# A nanobody against a Bacillaceae recombinase family protein

Target sequence: MVVIGYVRVNTLGQELELQVEKLNEYGCEKIFTEKQGGAKSEREELARALDSLREGDKLVIYKRDRLSRSTFELHKIEKELQERGIGLVFIKEQIDFTTTAGKLMLTMPGVLQNLKGT

Starting nanobody: QVQLQESGGGLVQAGDSLRLSCAASGRTSVINSMGWFRQAPGKEREFVAGIRLKDGSTHYADFVKGRFTISRDNVKNTVYLQMNSLKPEDTAVYYCAALLSTNPVSNEENLHYWGQGTQVTVSS

In silico complex, binder last:
Amino acid sequence: MVVIGYVRVNTLGQELELQVEKLNEYGCEKIFTEKQGGAKSEREELARALDSLREGDKLVIYKRDRLSRSTFELHKIEKELQERGIGLVFIKEQIDFTTTAGKLMLTMPGVLQNLKGT
Amino acid sequence: QVQLQESGGGLVQAGDSLRLSCAASGRTSVINSMGWFRQAPGKEREFVAGIRLKDGSTHYADFVKGRFTISRDNVKNTVYLQMNSLKPEDTAVYYCAALLSTNPVSNEENLHYWGQGTQVTVSS
């Protein structure tokens, strides 16, 4: 099992440092960092992080909106990782889709929508 | 904030050795890798060597060919670049970088902390 962190920020500074600190405290072994609004290929580092994950691994993100601000995209990624047997954790929201409670959240309309504004 | 202080650059003859040092200060707990980049006049900044601070694993650019060795002292928050068998083509400004990514070869330069650079000049 590999624990992988992903960070997306606008700029170098306190926001990046906080996210990395929380990912390190969680025990992430690899951390991918990405600048929001990067030039060439949108979300190249996210794609690399997702490609590096295997069944039994865990993806850890500080907050859901650091993964995406699109409800559609969030749902797509969350379901894809569940189907691949990959754990997903959001530290700030205290969501862990490896737990029974977390898995139920994926099947319950409206529960994850109530978190999108946090 | 992370601050980086480089030292050890200078003028040497081909075949000589130099040892570069880079001390990190400030919020060093967020640094996951450190490395060295270089920039010769008229060229883009390029990766030289990097080290992952947690496990000490190292990565080198192909042009290094065993001549340079990166090492660390986690107690001092310092990394070193031992440069042996220097060639005139190694002449450049050498920059220390501190990365919050665990990938020491990352090219996300806007997400690196950078030192001011130290000049290395190798004459024939």

The site combined a target helix bearing L16, E17, V20, E21 and N24 with the neighbouring strand, K30 to T33. The nanobody's CDR1 met the helix, while CDR3 spanned both. Residues are numbered sequentially along each chain, not by an antibody scheme. All structures and binding changes here were computed, and none was measured in the lab.

## 1. S101L + T102F + Y113I

In CDR3, S101 and T102 hydrogen-bonded to the backbone of target I31, while Y113 lay against target L12 and hydrogen-bonded to E17. Replacing them together was expected to hurt, and no reliable pose emerged. Losing their hydroxyls may have mattered, but no single mutation could be blamed.

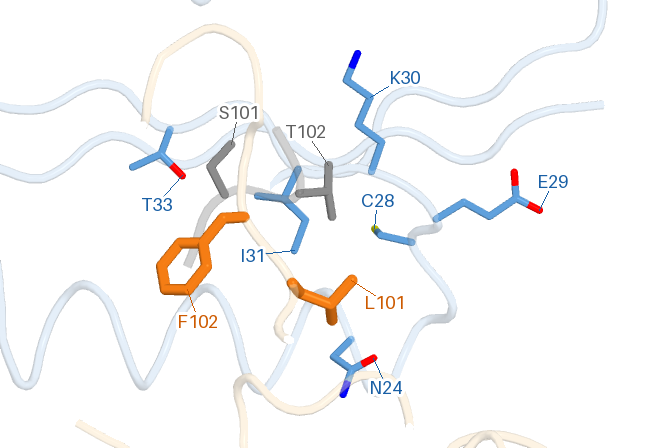
T102F and S101L near target K30, I31 and T33, with old side chains gray, new ones orange and target residues blue. The close-ups each come from a single predicted structure, whose polar contacts are dashed; the discussion ignores those that don't recur across predictions.

## 2. S33A

The nanobody's S33, in CDR1, had no consistent contact with the target. Alanine was expected to hurt, leaving the binding mode uncertain. The contacts did not explain why.

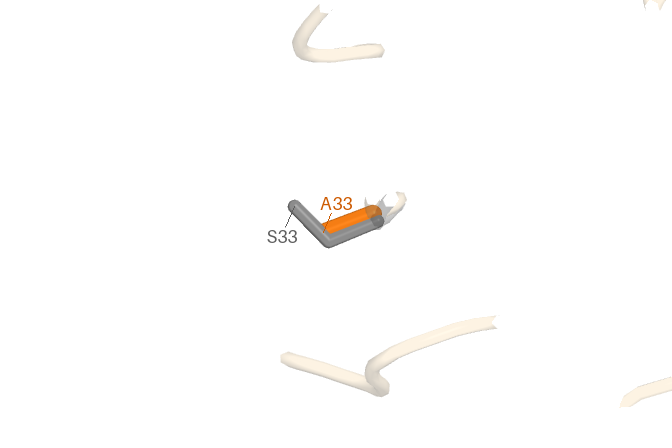
S33A laid onto the earlier pose, with no target residue near enough to draw.

## 3. Y113H

This mutant changed only the tyrosine touching target L12 and E17. It was expected to hurt and could not be placed with confidence. Histidine is also aromatic and polar, but probably lacked the reach of tyrosine's hydroxyl.

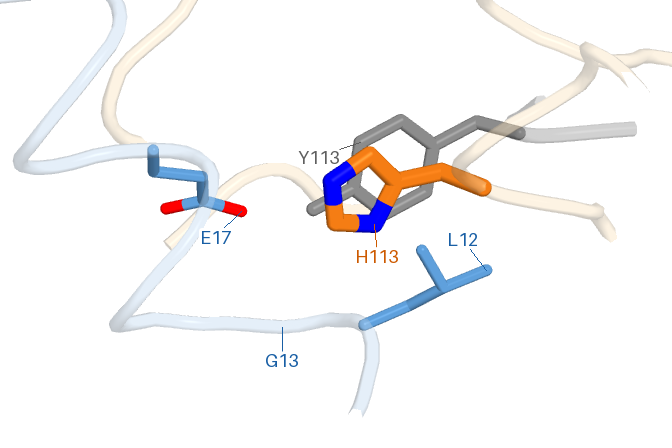
Y113H beside target L12, G13 and E17.

## 4. R27N + S29D + L111F

In CDR1, R27 formed salt bridges with target E17 and E21, and S29 grazed E21 and N24. In CDR3, L111 rested on target L16 and T33 to K35. The combination was expected to help greatly and became the current lead.

N27 hydrogen-bonded to E17, D29 made no lasting contact, and F111 only brushed K35. The pose shifted: the nanobody's V2 backbone bonded to E17 and its V30 gained packing on target V20 and E21, while its N32 and S101 lost their bonds to N24 and I31. The gain may have come from this repositioning, though no mutation was isolated.

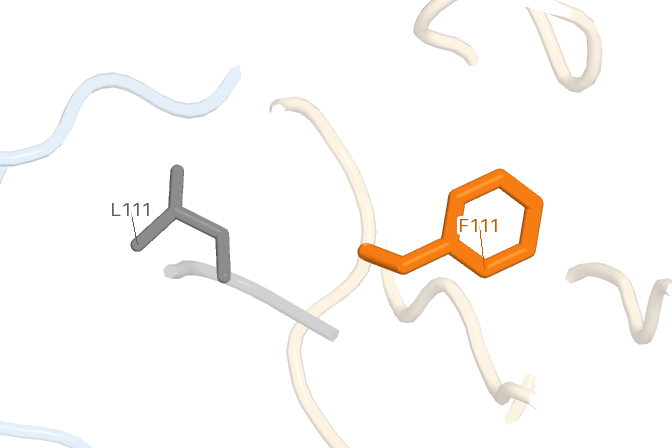
L111F, with the old binder laid onto the new pose and no target residue near enough to draw.

## 5. Y113V

In the current lead, Y113 packed against target E17 and hydrogen-bonded to it and to the G13 backbone. Valine was expected to hurt badly. It no longer engaged the target, and the nanobody's N27 also lost its bond to E17. As with histidine, the side chain was probably too short, and here it had no polar group either.

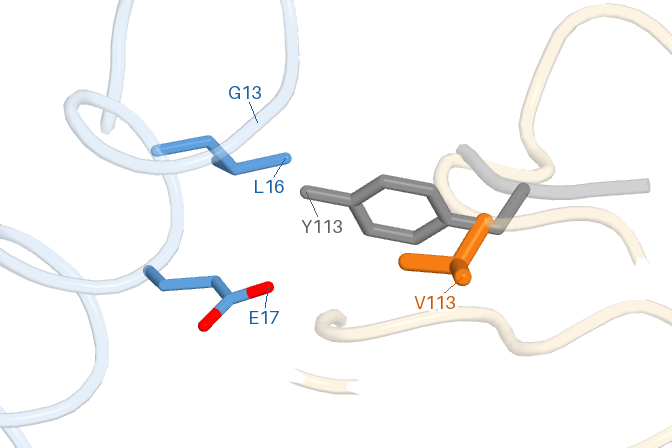
Y113V beside target G13, L16 and E17.

## 6. N103Q

N103, in CDR3, hydrogen-bonded to the backbone of target T33. Glutamine was expected to help, and this mutant became the current lead. Q103 kept that bond, packed against target F32 and bonded to the T33 and E45 side chains, although the nanobody's S101 lost its own bond to T33. The extra methylene likely brought the amide within reach of more partners.

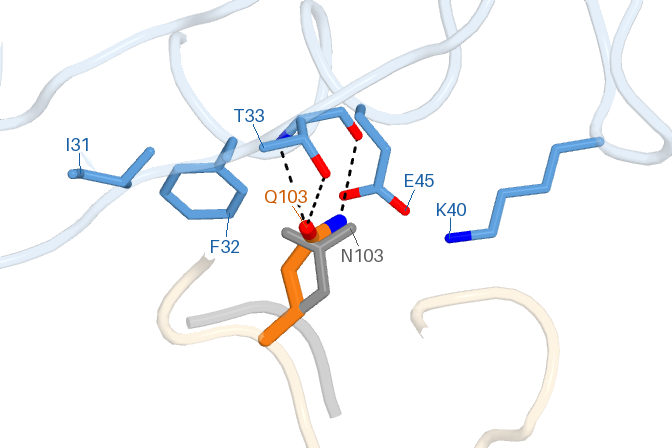
N103Q among target F32, T33 and E45.

## 7. T102A

T102 lay against target K30 and held the I31 backbone through both its main chain and its side chain. Alanine was expected to hurt severely. It still touched K30, but the bonds to I31 disappeared, as did Q103's bond to the T33 backbone. The threonine hydroxyl probably helped align this stretch of CDR3 with the strand's edge.

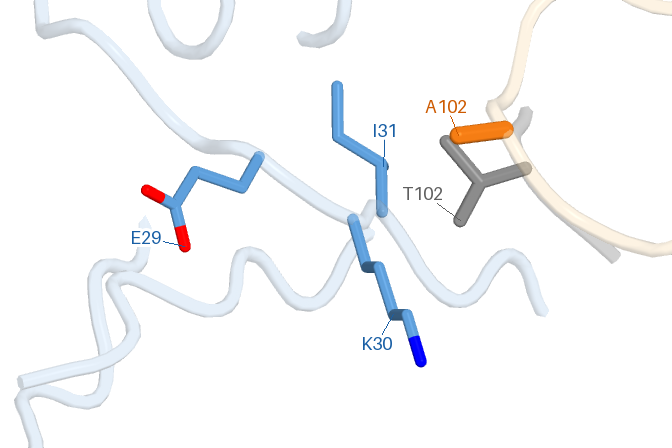
T102A beside target E29, K30 and I31.

## 8. N27R + D29S + S33A + N110Y

N27 hydrogen-bonded to target E17 and N110 to target K40, while the nanobody's D29 and S33 had no regular partners. Together the mutations were expected to help, and all were carried forward in the current lead.

The restored R27 packed on E17 and formed a salt bridge with E21, a natural match for this acidic helix. Y110 leaned on and hydrogen-bonded to target E45, and the nanobody's E109 paired with K40. S29 and A33 stayed out of steady contact. Credit could not be divided, but S33A, unfavorable alone earlier, was evidently tolerable here.

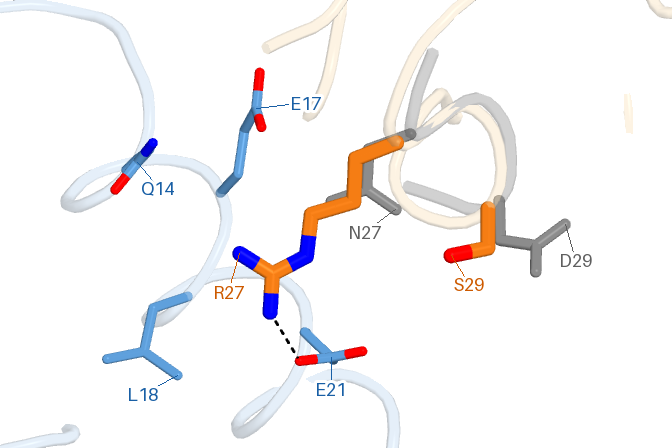
N27R and D29S near target Q14, E17, L18 and E21.

## 9. V30G

The nanobody's V30 sat against target E17, V20 and E21. Removing its side chain was expected to hurt. Glycine only skimmed V20 and N24, and the E109 salt bridge to target K40 was lost, though the nanobody's Q1 backbone gained a bond to E17. Reduced packing on the helix was the likely cost.

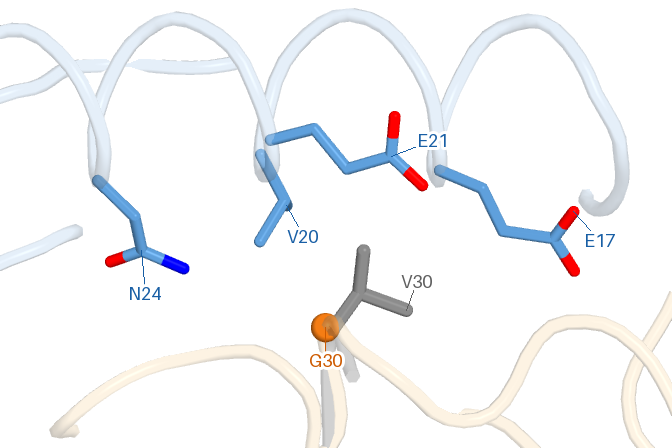
V30G facing target E17, V20, E21 and N24.

## 10. L100I

L100, in CDR3, covered target L16, E17 and V20. Its isomer was expected to hurt. I100 kept L16 and V20 but lost E17. The nanobody's E109, F111 and H112 picked up target K35, while H112 and Y113 lost their bonds to T33 and G13. Branching nearer the backbone probably fitted less well and displaced the loop.

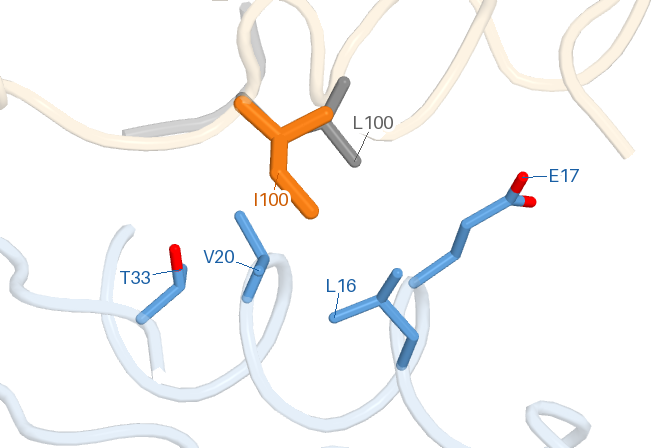
L100I near target L16, E17, V20 and T33.

## 11. R27M + L100N + E109Y + H112Y

R27 and E109 made salt bridges to target E21 and K40, L100 packed on the helix, and H112 touched target L16 and bonded to T33. This mutant was expected to hurt considerably.

It adopted a different pose, with M27 on target L12 and L16, N100 bonded to N24 and I31, Y109 on target V2 and K30, and Y112 at F32 and E45. These contacts apparently did not make up for the lost charge pairs and leucine packing.

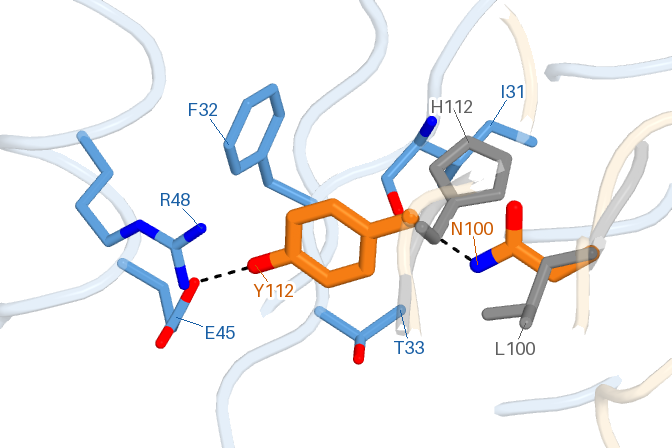
H112Y and L100N, with the old binder laid onto the new pose, near target I31, F32, T33 and E45.

## 12. R27K + Q103T + Y113N

R27 paired with target E21, Q103 linked T33 and E45, and Y113 joined G13 and E17. The mutations were expected to hurt heavily, and no dependable complex was modelled. Lysine kept the charge, but all the replacements were shorter and may have fallen short of their partners.

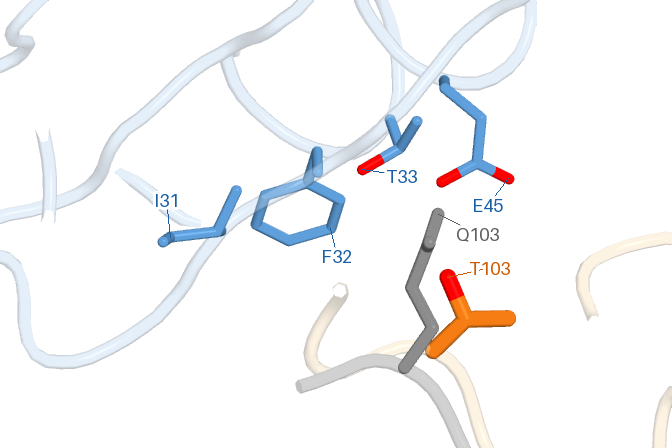
Q103T near target I31, F32, T33 and E45.

## 13. V30I + L99Q + Q103Y + S106T

The nanobody's V30 packed on the helix and its Q103 engaged target F32, T33 and E45, whereas L99 and S106 made no stable contact. This set was expected to hurt a great deal, with the pose unresolved. Trading glutamine's amide for a bulky ring was one possible cause among several.

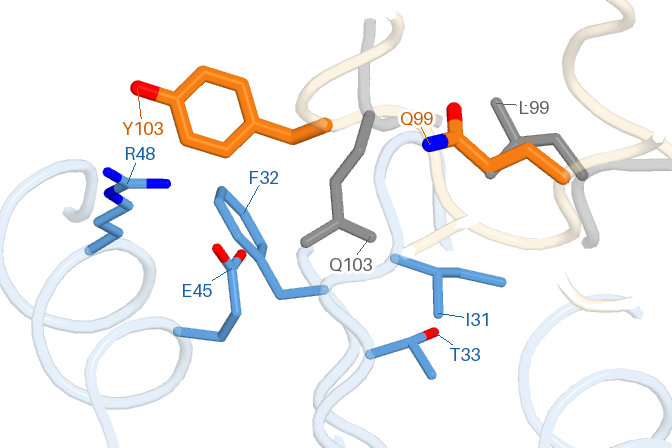
Q103Y and L99Q near target F32, T33, E45 and R48.

## 14. V30K

This mutant put lysine in place of the valine lying on target E17, V20 and E21. Despite the nearby glutamates, it was expected to hurt sharply and gave no convincing pose. Taken with glycine, this suggested a need for compact hydrophobic packing here.

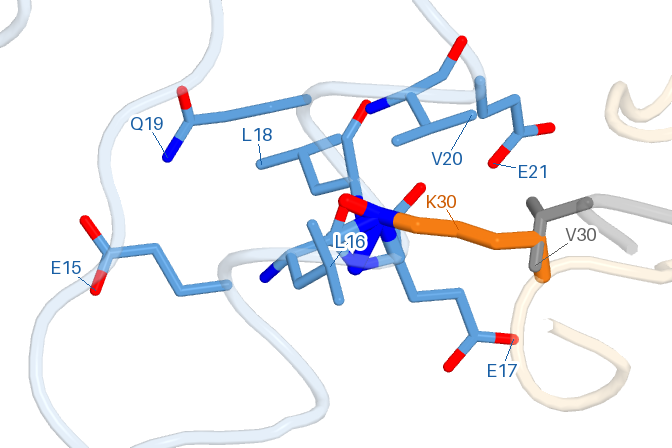
V30K against the target helix around E17, V20 and E21.

## 15. R27F + V30L + Y110F

R27 and V30 both contacted target E17 and E21, and Y110 bonded to target E45. The exchange was expected to hurt substantially, and placement became unreliable. The phenylalanines could supply neither the salt bridge nor the hydroxyl, and leucine may have crowded the helix.

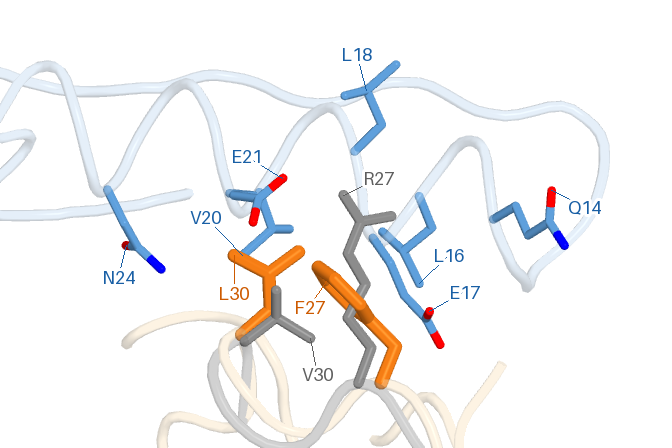
V30L and R27F laid onto the earlier pose, near target E17, V20 and E21.

## 16. R27S + L100K + Y110L + Y113M

R27, L100 and Y113 converged on target E17, while Y110 held E45. This mutant was expected to hurt strongly and yielded no trustworthy pose. It removed a charge and the tyrosine hydroxyls and put lysine against hydrophobic L16 and V20, any of which could have contributed.

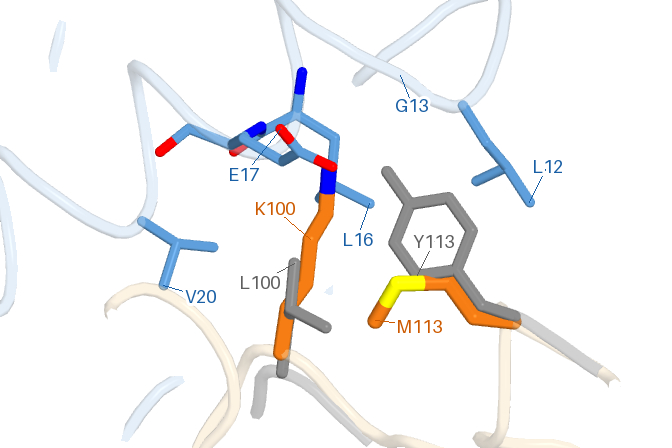
L100K and Y113M laid onto the earlier pose, near target G13, L16, E17 and V20.

## The overall best design

Mutant 8 was the best, carrying S33A + N103Q + N110Y + L111F relative to the start. Its interface was modelled confidently, and it was predicted to bind far better than the starting nanobody.

Final sequence: QVQLQESGGGLVQAGDSLRLSCAASGRTSVINAMGWFRQAPGKEREFVAGIRLKDGSTHYADFVKGRFTISRDNVKNTVYLQMNSLKPEDTAVYYCAALLSTQPVSNEEYFHYWGQGTQVTVSS

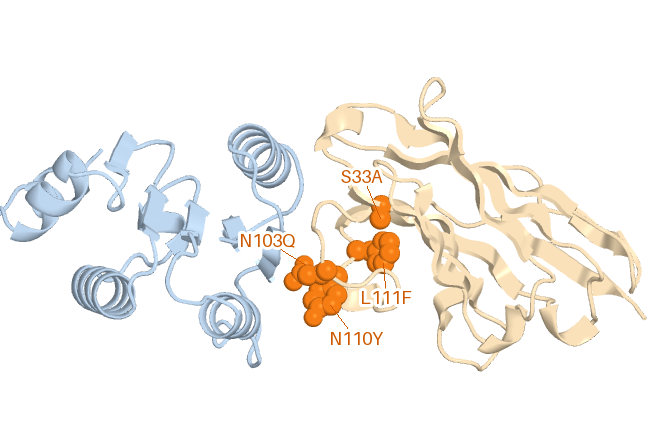
The final complex, with the target pale blue, the nanobody pale orange and side chains differing from the start as orange spheres.

## What the predictions favor

On the target helix, the predictions favored compact hydrophobic side chains, V30 and L100, over V20 and its neighbours, with Y113 reaching G13 and E17. Along the strand, they favored T102 bonding to the I31 backbone and the long amide of Q103 linking T33 with E45. Single mutations supported each of these choices.

R27 against target E21, E109 against K40, Y110 against E45 and H112 against T33 suggested that charged or hydrogen-bonding side chains suit the remaining positions, though these were only changed in combination. F111 arrived with the large gain but made little contact, so its role remained unclear.

The changes to avoid were glycine or lysine at nanobody position 30, isoleucine at 100, loss of the hydroxyl at 102, and shorter replacements for Y113.